# Fitting a nanobody to the XerD core-binding domain

The chemical problem here is to cover a greasy, mostly helical surface of leucines and phenylalanines while satisfying the charges and backbone groups around it. The target is the core-binding domain of the tyrosine recombinase XerD from Vibrio vulnificus, and the binder is a nanobody.

Target sequence: MQDFGYVEQFLDAMWMERGLAENTLASYRNDLMKLLQWMEANHYRLDFISLSGLQQYQSYLVDQDYKQTSRARMLSAIRRLFQYLH

Starting nanobody: EVQLVESGGGLVQAGGSLRLSCAASGFTDDILITDWYRQAPGKQRVVVASISVLGRAQYSNSVKGRFTISRDNAKNTVYLQMNSLKPEDTAVYYCAALTFDPALPGLEVYWGQGTQVTVSS

Predicted structure:
């Protein structure tokens, strides 16, 4: 799974550049792995997922009754990953 | 705050070309993911081109081979090069960019005001 490699690169960079604590990195990993699982099930990859694909993920999180604070955290992790990959 | 401004529209004869620009201002994060949409008179707004976070472009079947989306991170601008234009391409064209609001639980999509493209036969 190539997308898993992108997430690991991001987490390594956050550890090296920002010195993030292990529990913070574990939280990012957990949030981003949920994204990757959903993407695989919906036939998306990081190298081609579109704006509409990410809006579909947001709708999925709402449909699964994630709390607003959890959704905000999960989407913030995605933003950080995308800023890194960009 | 983030603003998106489309430009480059106009009147062109069939077979001609136009280059649309979508510039972001307000000094927020870089444009990470952008779609170009169009809305023909009396029809729903539809996506015609997308550029992913890694720079991979995707196109609708109606424009594939004729349109090219690209991104210039230094200028924080996304382009849509439209070649071999047809009257069916007549529409208002919109760019949309995704942002994340950490204070809110949702994705925020910023839209430009649109730019008219008219292709005469």
């Amino acid at each position: 799974m190539q997308d898993f490699g992108y997430v690991e690169q991001f987490l390594d960079a956050m550890w090296m550049e920002r010195g993030l604590a292990e529990n913070t990195l574990a939280s990012y990993r957990n949030d981003l792995m949920k994204l990757l699982q959903w993407m695989e099930a919906n036939h998306y990859r990081l190298d081609f997922i579109s704006l509409s694909g990410l809006q579909q993920y947001q709708s999925y999180l709402v449909d699964q009754d994630y709390k607003q604070t959890s959704r905000a955290r999960m989407l913030s992790a995605i933003r950080r990953l995308f800023q890194y990959l960009h | 705050e983030v603003q998106l401004v489309e430009s480059g529209g106009g009147l062109v004869q069939a077979g001609g070309s136009l280059r649309l620009s979508c510039a972001a201002s307000g000094f927020t994060d870089d444009i990470l993911i952008t779609d170009w949409y169009r809305q023909a008179p009396g029809k729903q707004r539809v996506v015609v081109a997308s550029i992913s976070v890694l720079g991979r472009a995707q196109y609708s079947n109606s424009v594939k081979g004729r349109f090219t989306i690209s991104r210039d991170n230094a200028k924080n601008t996304v382009y849509l090069q439209m070649n071999s234009l047809k009257p069916e391409d007549t529409a208002v064209y919109y760019c949309a960019a995704l942002t994340f609001d950490p204070a809110l639980p949702g994705l925020e999509v910023y839209w430009g005001q649109g730019t008219q493209v008219t292709v005469s036969s």

All structures and binding effects below are computed, and none has been measured. Numbering is sequential along each chain, with no antibody scheme. Mutations are always in the binder, and each trial is compared with the best design so far, called the parent sequence.

## 1. p.Gln58Val and p.Leu107Thr

In CDR2, Gln58 rests on target Phe48 and hydrogen-bonds to its backbone. In CDR3, Leu107 contacts target Leu54 and Leu75 and makes a backbone hydrogen bond to target Gln58. In this variant, predicted recognition is poorer than in the parent sequence.

Val58 keeps the packing without the bond, and Thr107 only grazes the target. These losses probably outweigh new backbone-directed hydrogen bonds from binder Asp35.

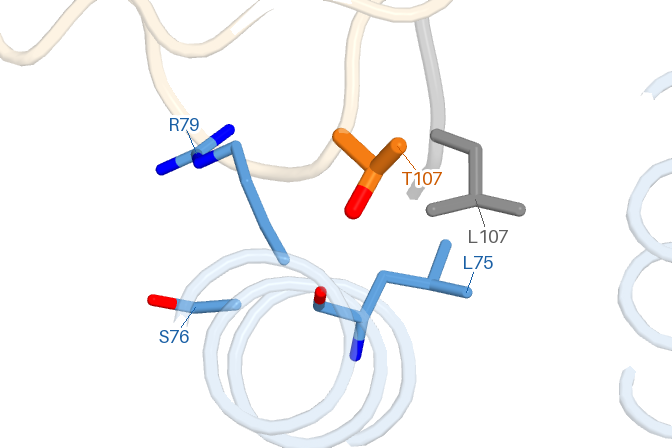
The p.Leu107Thr site, with the old binder overlaid on the new pose, shows the old side chain in gray, the new in orange, and target Leu75, Ser76 and Arg79 in blue. Here and below, any dashes link polar atoms that lie close in one sampled model; the text goes by what most predictions agree on, which may be fewer bonds.

## 2. p.Leu32Lys and p.Gly106Thr

Leu32 in CDR1 lies against target Phe82, Gln83 and His86, while Gly106 in CDR3 skims target Gln58 and Leu75. This binder is predicted to bind more weakly than the parent sequence.

Both replacements keep the same neighbors. Partly burying lysine's charge may be costly, as may losing glycine's flexibility.

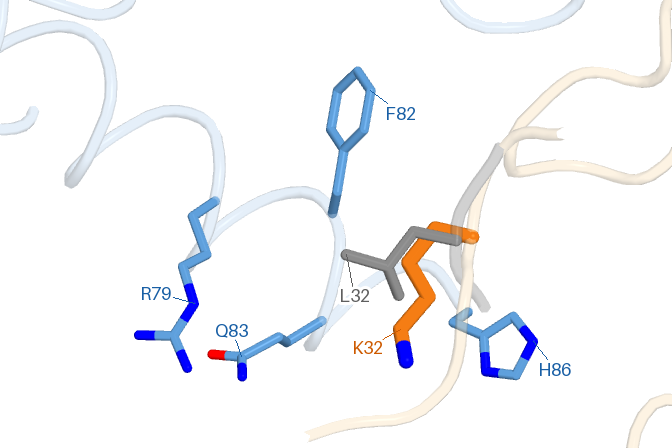
The p.Leu32Lys site with target Arg79, Phe82, Gln83 and His86.

## 3. p.Val53Leu

Val53 in CDR2 nestles among target Phe82, Leu85 and His86. Introducing leucine greatly impairs predicted binding.

Leu53 misses target Leu85, and binder Leu32 loses target Gln83 and His86. Both side chains are hydrophobic, so shape is the likely problem.

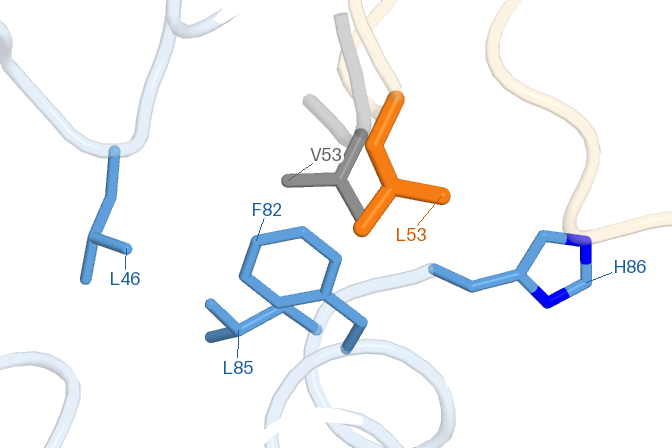
The p.Val53Leu site with target Leu46, Phe82, Leu85 and His86.

## 4. p.Leu98Tyr

Leu98 in CDR3 meets target Leu51 and Leu54. In the tyrosine variant, modelled recognition is far poorer than in the parent sequence.

Tyr98 keeps both partners, but binder Leu32 loses target His86 and binder Ile33 loses target Leu54. The larger ring may nudge CDR1 out of position.

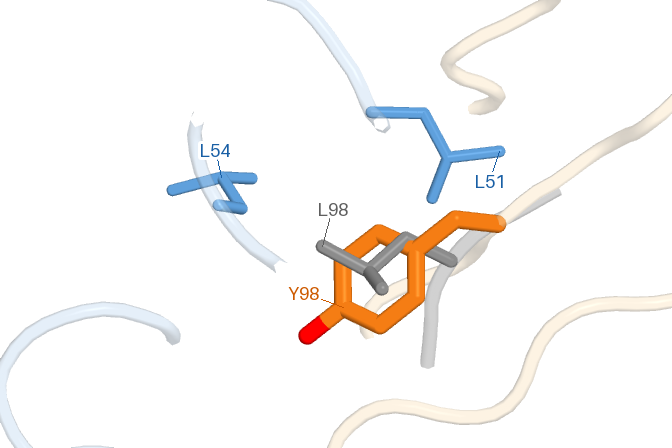
The p.Leu98Tyr site with target Leu51 and Leu54.

## 5. p.Ile33Pro and p.Ser50Tyr

Ile33 in CDR1 contacts target Ser50, Leu51, Leu54 and Phe82. The binder's own Ser50, in CDR2, hardly reaches target Ser50. This design is expected to bind more weakly than the parent sequence.

Tyr50 gains packing and a hydrogen bond to the backbone of target Phe48, but Pro33 makes no lasting contact. Uncovering the hydrophobic patch probably costs more than the tyrosine returns.

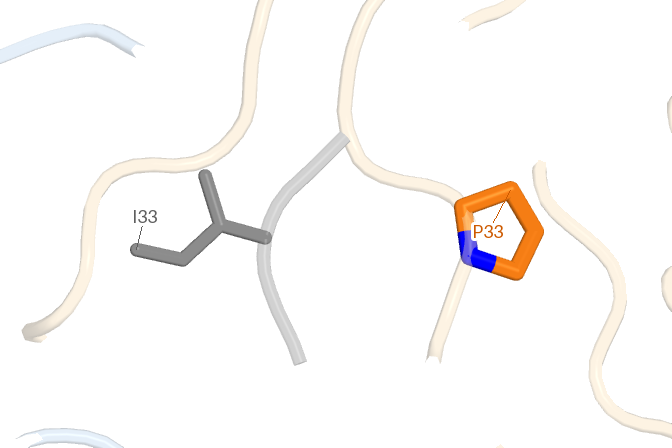
The p.Ile33Pro site, with the old binder overlaid on the new pose and no target residue near enough to draw.

## 6. p.Ala57Gly

Ala57 in CDR2 has no stable contact with the target. Introducing glycine improves predicted binding, and this design becomes the parent sequence.

Gly57 makes no stable contact either, although binder Asp35 gains a hydrogen bond to the backbone of target Leu51. The benefit seems indirect, perhaps from a loop that settles more easily.

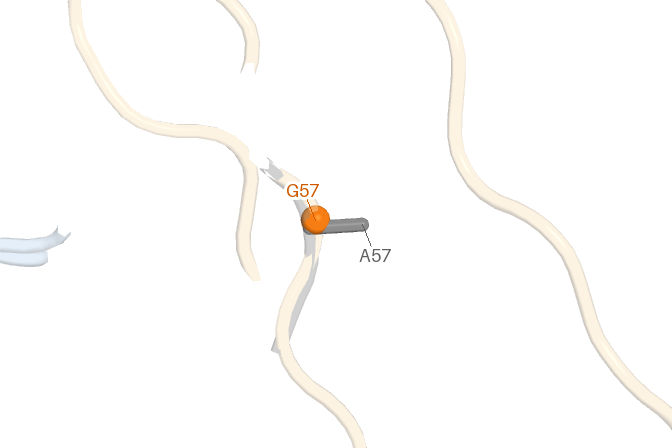
The p.Ala57Gly site, with no target residue near enough to draw.

## 7. p.Ser52His and p.Gln58Phe

Binder Ser52 and Gln58, both in CDR2, touch target Phe48 and hydrogen-bond to the target backbone at Asp47 and Phe48, respectively. In this variant, computed recognition is far poorer than in the parent sequence.

The complex cannot be modelled reliably, so the new contacts are unknown. The rings may be too bulky for such a close approach to the backbone.

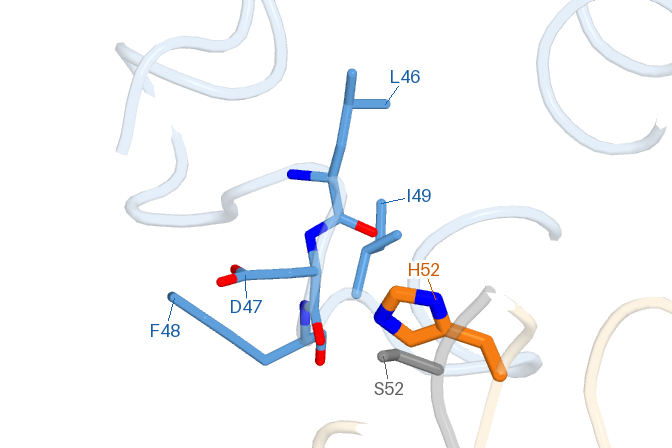
The p.Ser52His site with target Leu46, Asp47, Phe48 and Ile49.

## 8. p.Phe100Tyr and p.Leu107Phe

In CDR3, Phe100 leans on target Arg79, and Leu107 on target Leu54, Gln58 and Leu75. This binder is predicted to bind more strongly than the parent sequence, and both mutations carry forward.

Tyr100 touches target Arg79 and Gln83, while Phe107 spans target Leu51, Leu54 and Leu75. Broader coverage plausibly helps, though this trial cannot divide the credit.

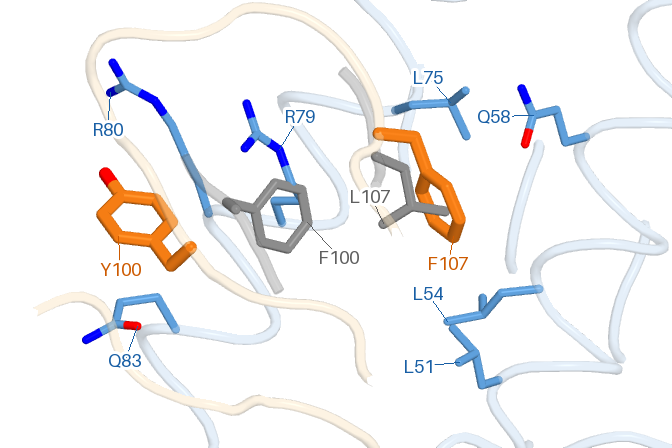
The p.Leu107Phe and p.Phe100Tyr sites with target Leu51, Leu54, Leu75, Arg79 and Gln83.

## 9. p.Ser52Thr

Binder Ser52 hydrogen-bonds to the backbone of target Asp47 and touches target Phe48. Introducing threonine has essentially no effect on predicted binding, so serine stays.

Thr52 lies against both residues without the bond. Binder Val53 loses target His86, while binder Pro105 gains a backbone hydrogen bond to target Gln68, which may compensate.

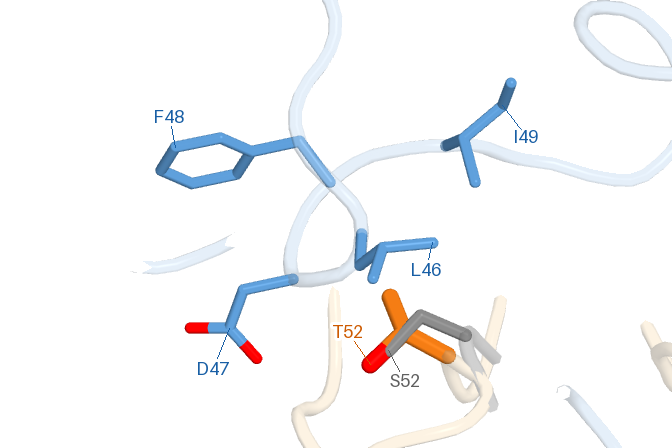
The p.Ser52Thr site with target Leu46, Asp47, Phe48 and Ile49.

## 10. p.Ile33Val and p.Arg56Gly

Binder Ile33 covers target Ser50, Leu51, Leu54 and Phe82, and Arg56 in CDR2 forms a salt bridge with target Asp47. In this variant, predicted recognition is improved over the parent sequence, and both mutations are kept.

Val33 retains the hydrophobic partners, while Gly56 gives up the bridge. Those losses don't explain the gain, although exposed salt bridges often contribute little and smaller side chains might seat more easily.

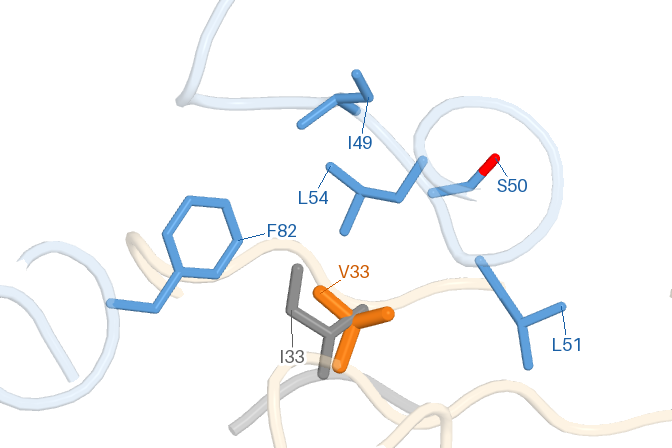
The p.Ile33Val site with target Ser50, Leu51, Leu54 and Phe82.

## 11. p.Tyr100Phe

Binder Tyr100 now hydrogen-bonds to the backbone of target Ala72 and lies against target Leu75, Ser76 and Arg79. The revertant is expected to bind far more weakly than the parent sequence.

Phe100 contacts target Ile78 and Arg79 without that bond, and binder Asp30 loses a salt bridge to target Arg79. Only a hydroxyl is removed, which suggests that it anchors this arrangement.

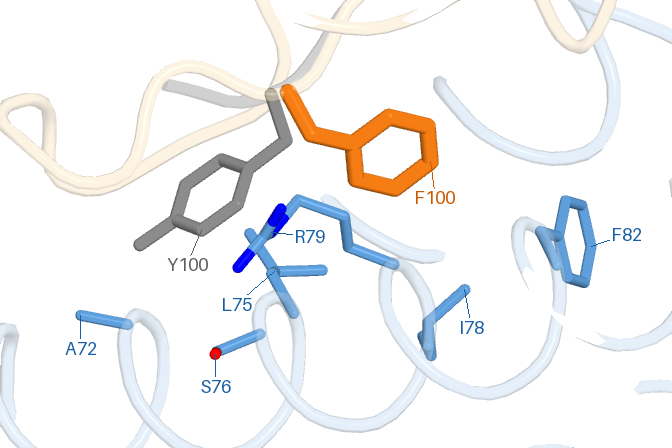
The p.Tyr100Phe site with target Ala72, Leu75, Ser76, Ile78 and Arg79.

## 12. p.Tyr100Phe and p.Asp101Ser

Binder Tyr100 bonds to the backbone of target Ala72, whereas its CDR3 neighbor Asp101 has no regular target partner. Together, these mutations greatly impair computed binding.

Phe100 again settles on target Ile78 and Arg79, and Ser101 stays unengaged. The missing hydroxyl is probably explanation enough.

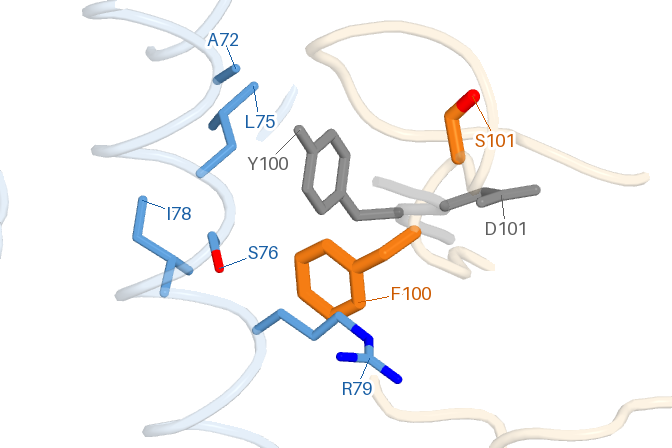
The p.Tyr100Phe and p.Asp101Ser sites with target Ala72, Ile78 and Arg79.

## 13. p.Asp29Ser and p.Ser52Thr

Asp29 in CDR1 makes a backbone hydrogen bond to target Gln83, and binder Ser52 engages target Asp47 and Phe48. In this variant, modelled recognition is far poorer than in the parent sequence.

Thr52 preserves serine's contacts, but Ser29 disengages. Binder Asp30 trades its salt bridge with target Arg79 for contact with target Gln83, and binder Arg71 loses a hydrogen bond to target His86. This polar rearrangement may be responsible.

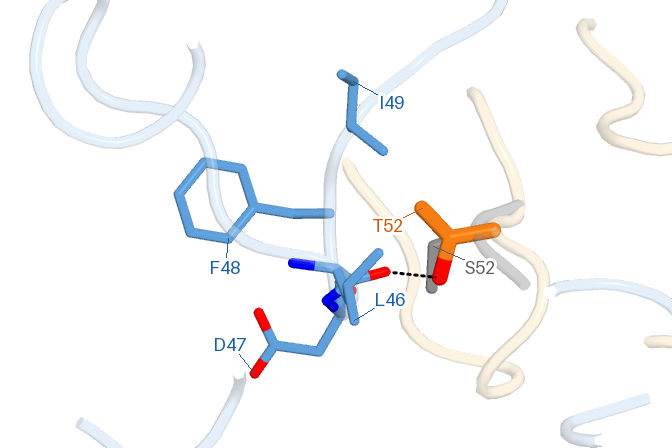
The p.Ser52Thr site with target Leu46, Asp47, Phe48 and Ile49.

## 14. p.Asp29Ser and p.Pro105Gly

Binder Asp29 has its backbone bond to target Gln83, while Pro105 in CDR3 just brushes target Gln68. This design is predicted to bind about as strongly as the parent sequence, which is retained.

Both new residues touch only lightly. Binder Leu32 gains target Ile78 and Arg79, and binder Leu104 gains a backbone hydrogen bond to target Gln68, possibly offsetting the lost bond.

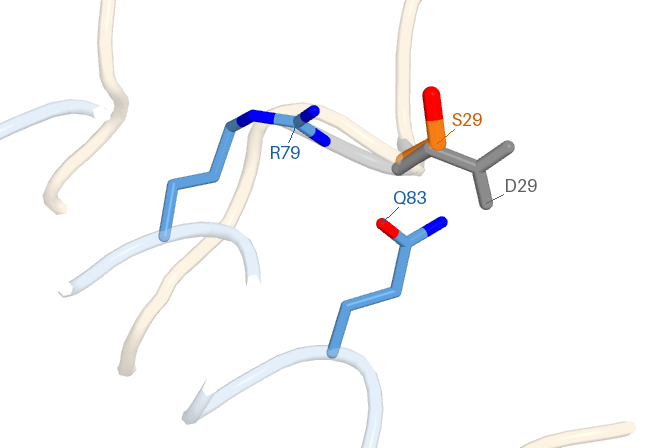
The p.Asp29Ser site with target Arg79 and Gln83.

## 15. p.Gln58Thr and p.Pro105Gly

Binder Gln58 now simply rests on target Phe48, and binder Pro105 grazes target Gln68. Introducing this pair leaves predicted binding about the same, and neither is adopted.

Thr58 keeps the packing, and Gly105 remains peripheral. Binder Leu104 again bonds to target Gln68 while binder Asp29 releases target Gln83, perhaps an even exchange.

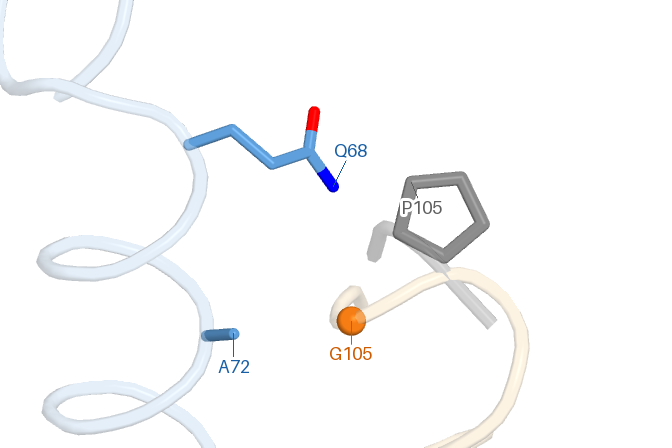
The p.Pro105Gly site with target Gln68 and Ala72.

## 16. p.Ser52Thr

In the current parent sequence, Ser52 touches target Asp47 and Phe48 and hydrogen-bonds to the former's backbone. In the threonine variant, predicted recognition is poorer.

Thr52 keeps these interactions, while binder Val53 loses target His86. That also happens in the neutral trial 9, so the contacts don't explain the difference. The extra methyl group's cost apparently depends on the surrounding sequence.

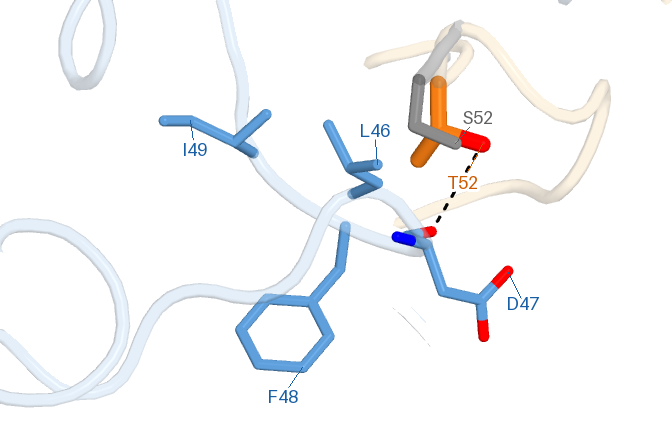
The p.Ser52Thr site with target Leu46, Asp47, Phe48 and Ile49.

## 17. p.Val33Phe and p.Ser52Thr

Binder Val33 sits on target Leu51, Leu54 and Phe82, and binder Ser52 on target Asp47 and Phe48. This design is expected to bind far more weakly than the parent sequence.

Phe33 adds target Ile49 and Ser50, and Thr52 keeps serine's contacts, but binder Leu32 loses target Phe82 and binder Val53 loses target His86. Threonine alone costs less, so the ring probably adds harm by displacing its neighbors.

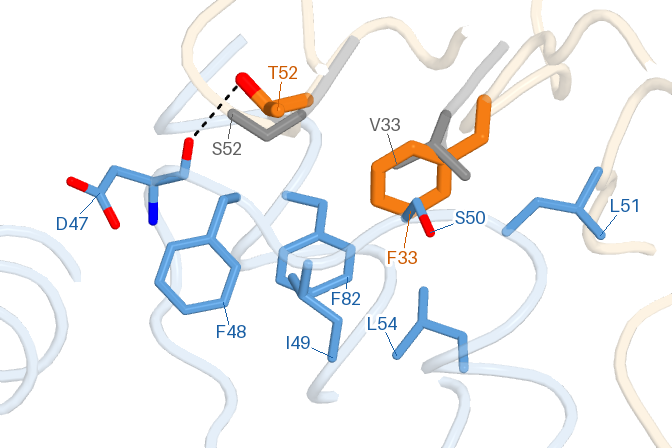
The p.Val33Phe and p.Ser52Thr sites with target Asp47, Phe48, Leu51, Leu54 and Phe82.

## What this target wants

The best design comes from trial 10 and carries p.Ile33Val, p.Arg56Gly, p.Ala57Gly, p.Phe100Tyr and p.Leu107Phe. Its interface is confidently modelled, and its predicted binding is far better than that of the starting nanobody.

Final sequence: EVQLVESGGGLVQAGGSLRLSCAASGFTDDILVTDWYRQAPGKQRVVVASISVLGGGQYSNSVKGRFTISRDNAKNTVYLQMNSLKPEDTAVYYCAALTYDPALPGFEVYWGQGTQVTVSS

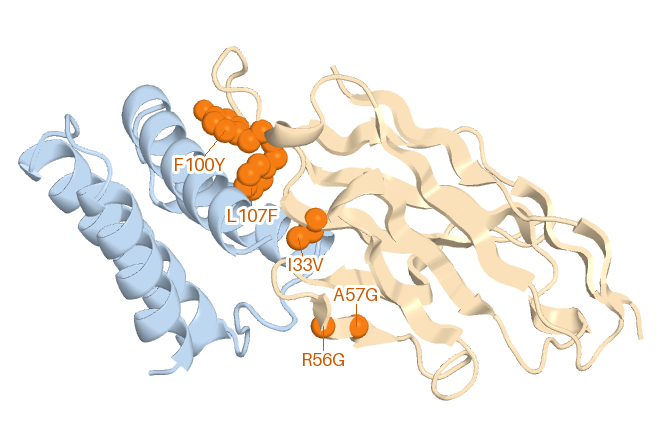
The whole final complex, with the target pale blue, the binder pale orange and side chains that differ from the start as orange spheres.

The predictions favor aliphatic side chains of modest size at the center. Binder Leu32, Val33 and Leu98 together cover target Leu51, Leu54 and Phe82, while binder Val53 and Leu54 cover target Leu46 and Leu85. Aromatics fit toward target Leu75, where binder Phe107 and Tyr100 lie. The clearest evidence is for the Tyr100 hydroxyl, which reaches the backbone of target Ala72.

Around the edge, the favored design keeps a small Ser52 against the backbone of target Asp47, pairs its Asp30 with target Arg79, and brings framework Arg71 and Asn73 to target His86. Glycine is favored over alanine at binder position 57, and the salt bridge from position 56 appears dispensable.

The predictions argue against extra bulk at binder positions 53 and 98. They also disfavor lysine at 32, proline or phenylalanine at 33, rings at 52 and 58, and threonine at 107, though these appear only in paired mutations. A larger side chain can touch more of this target and still fare worse, so check what its neighbors lose.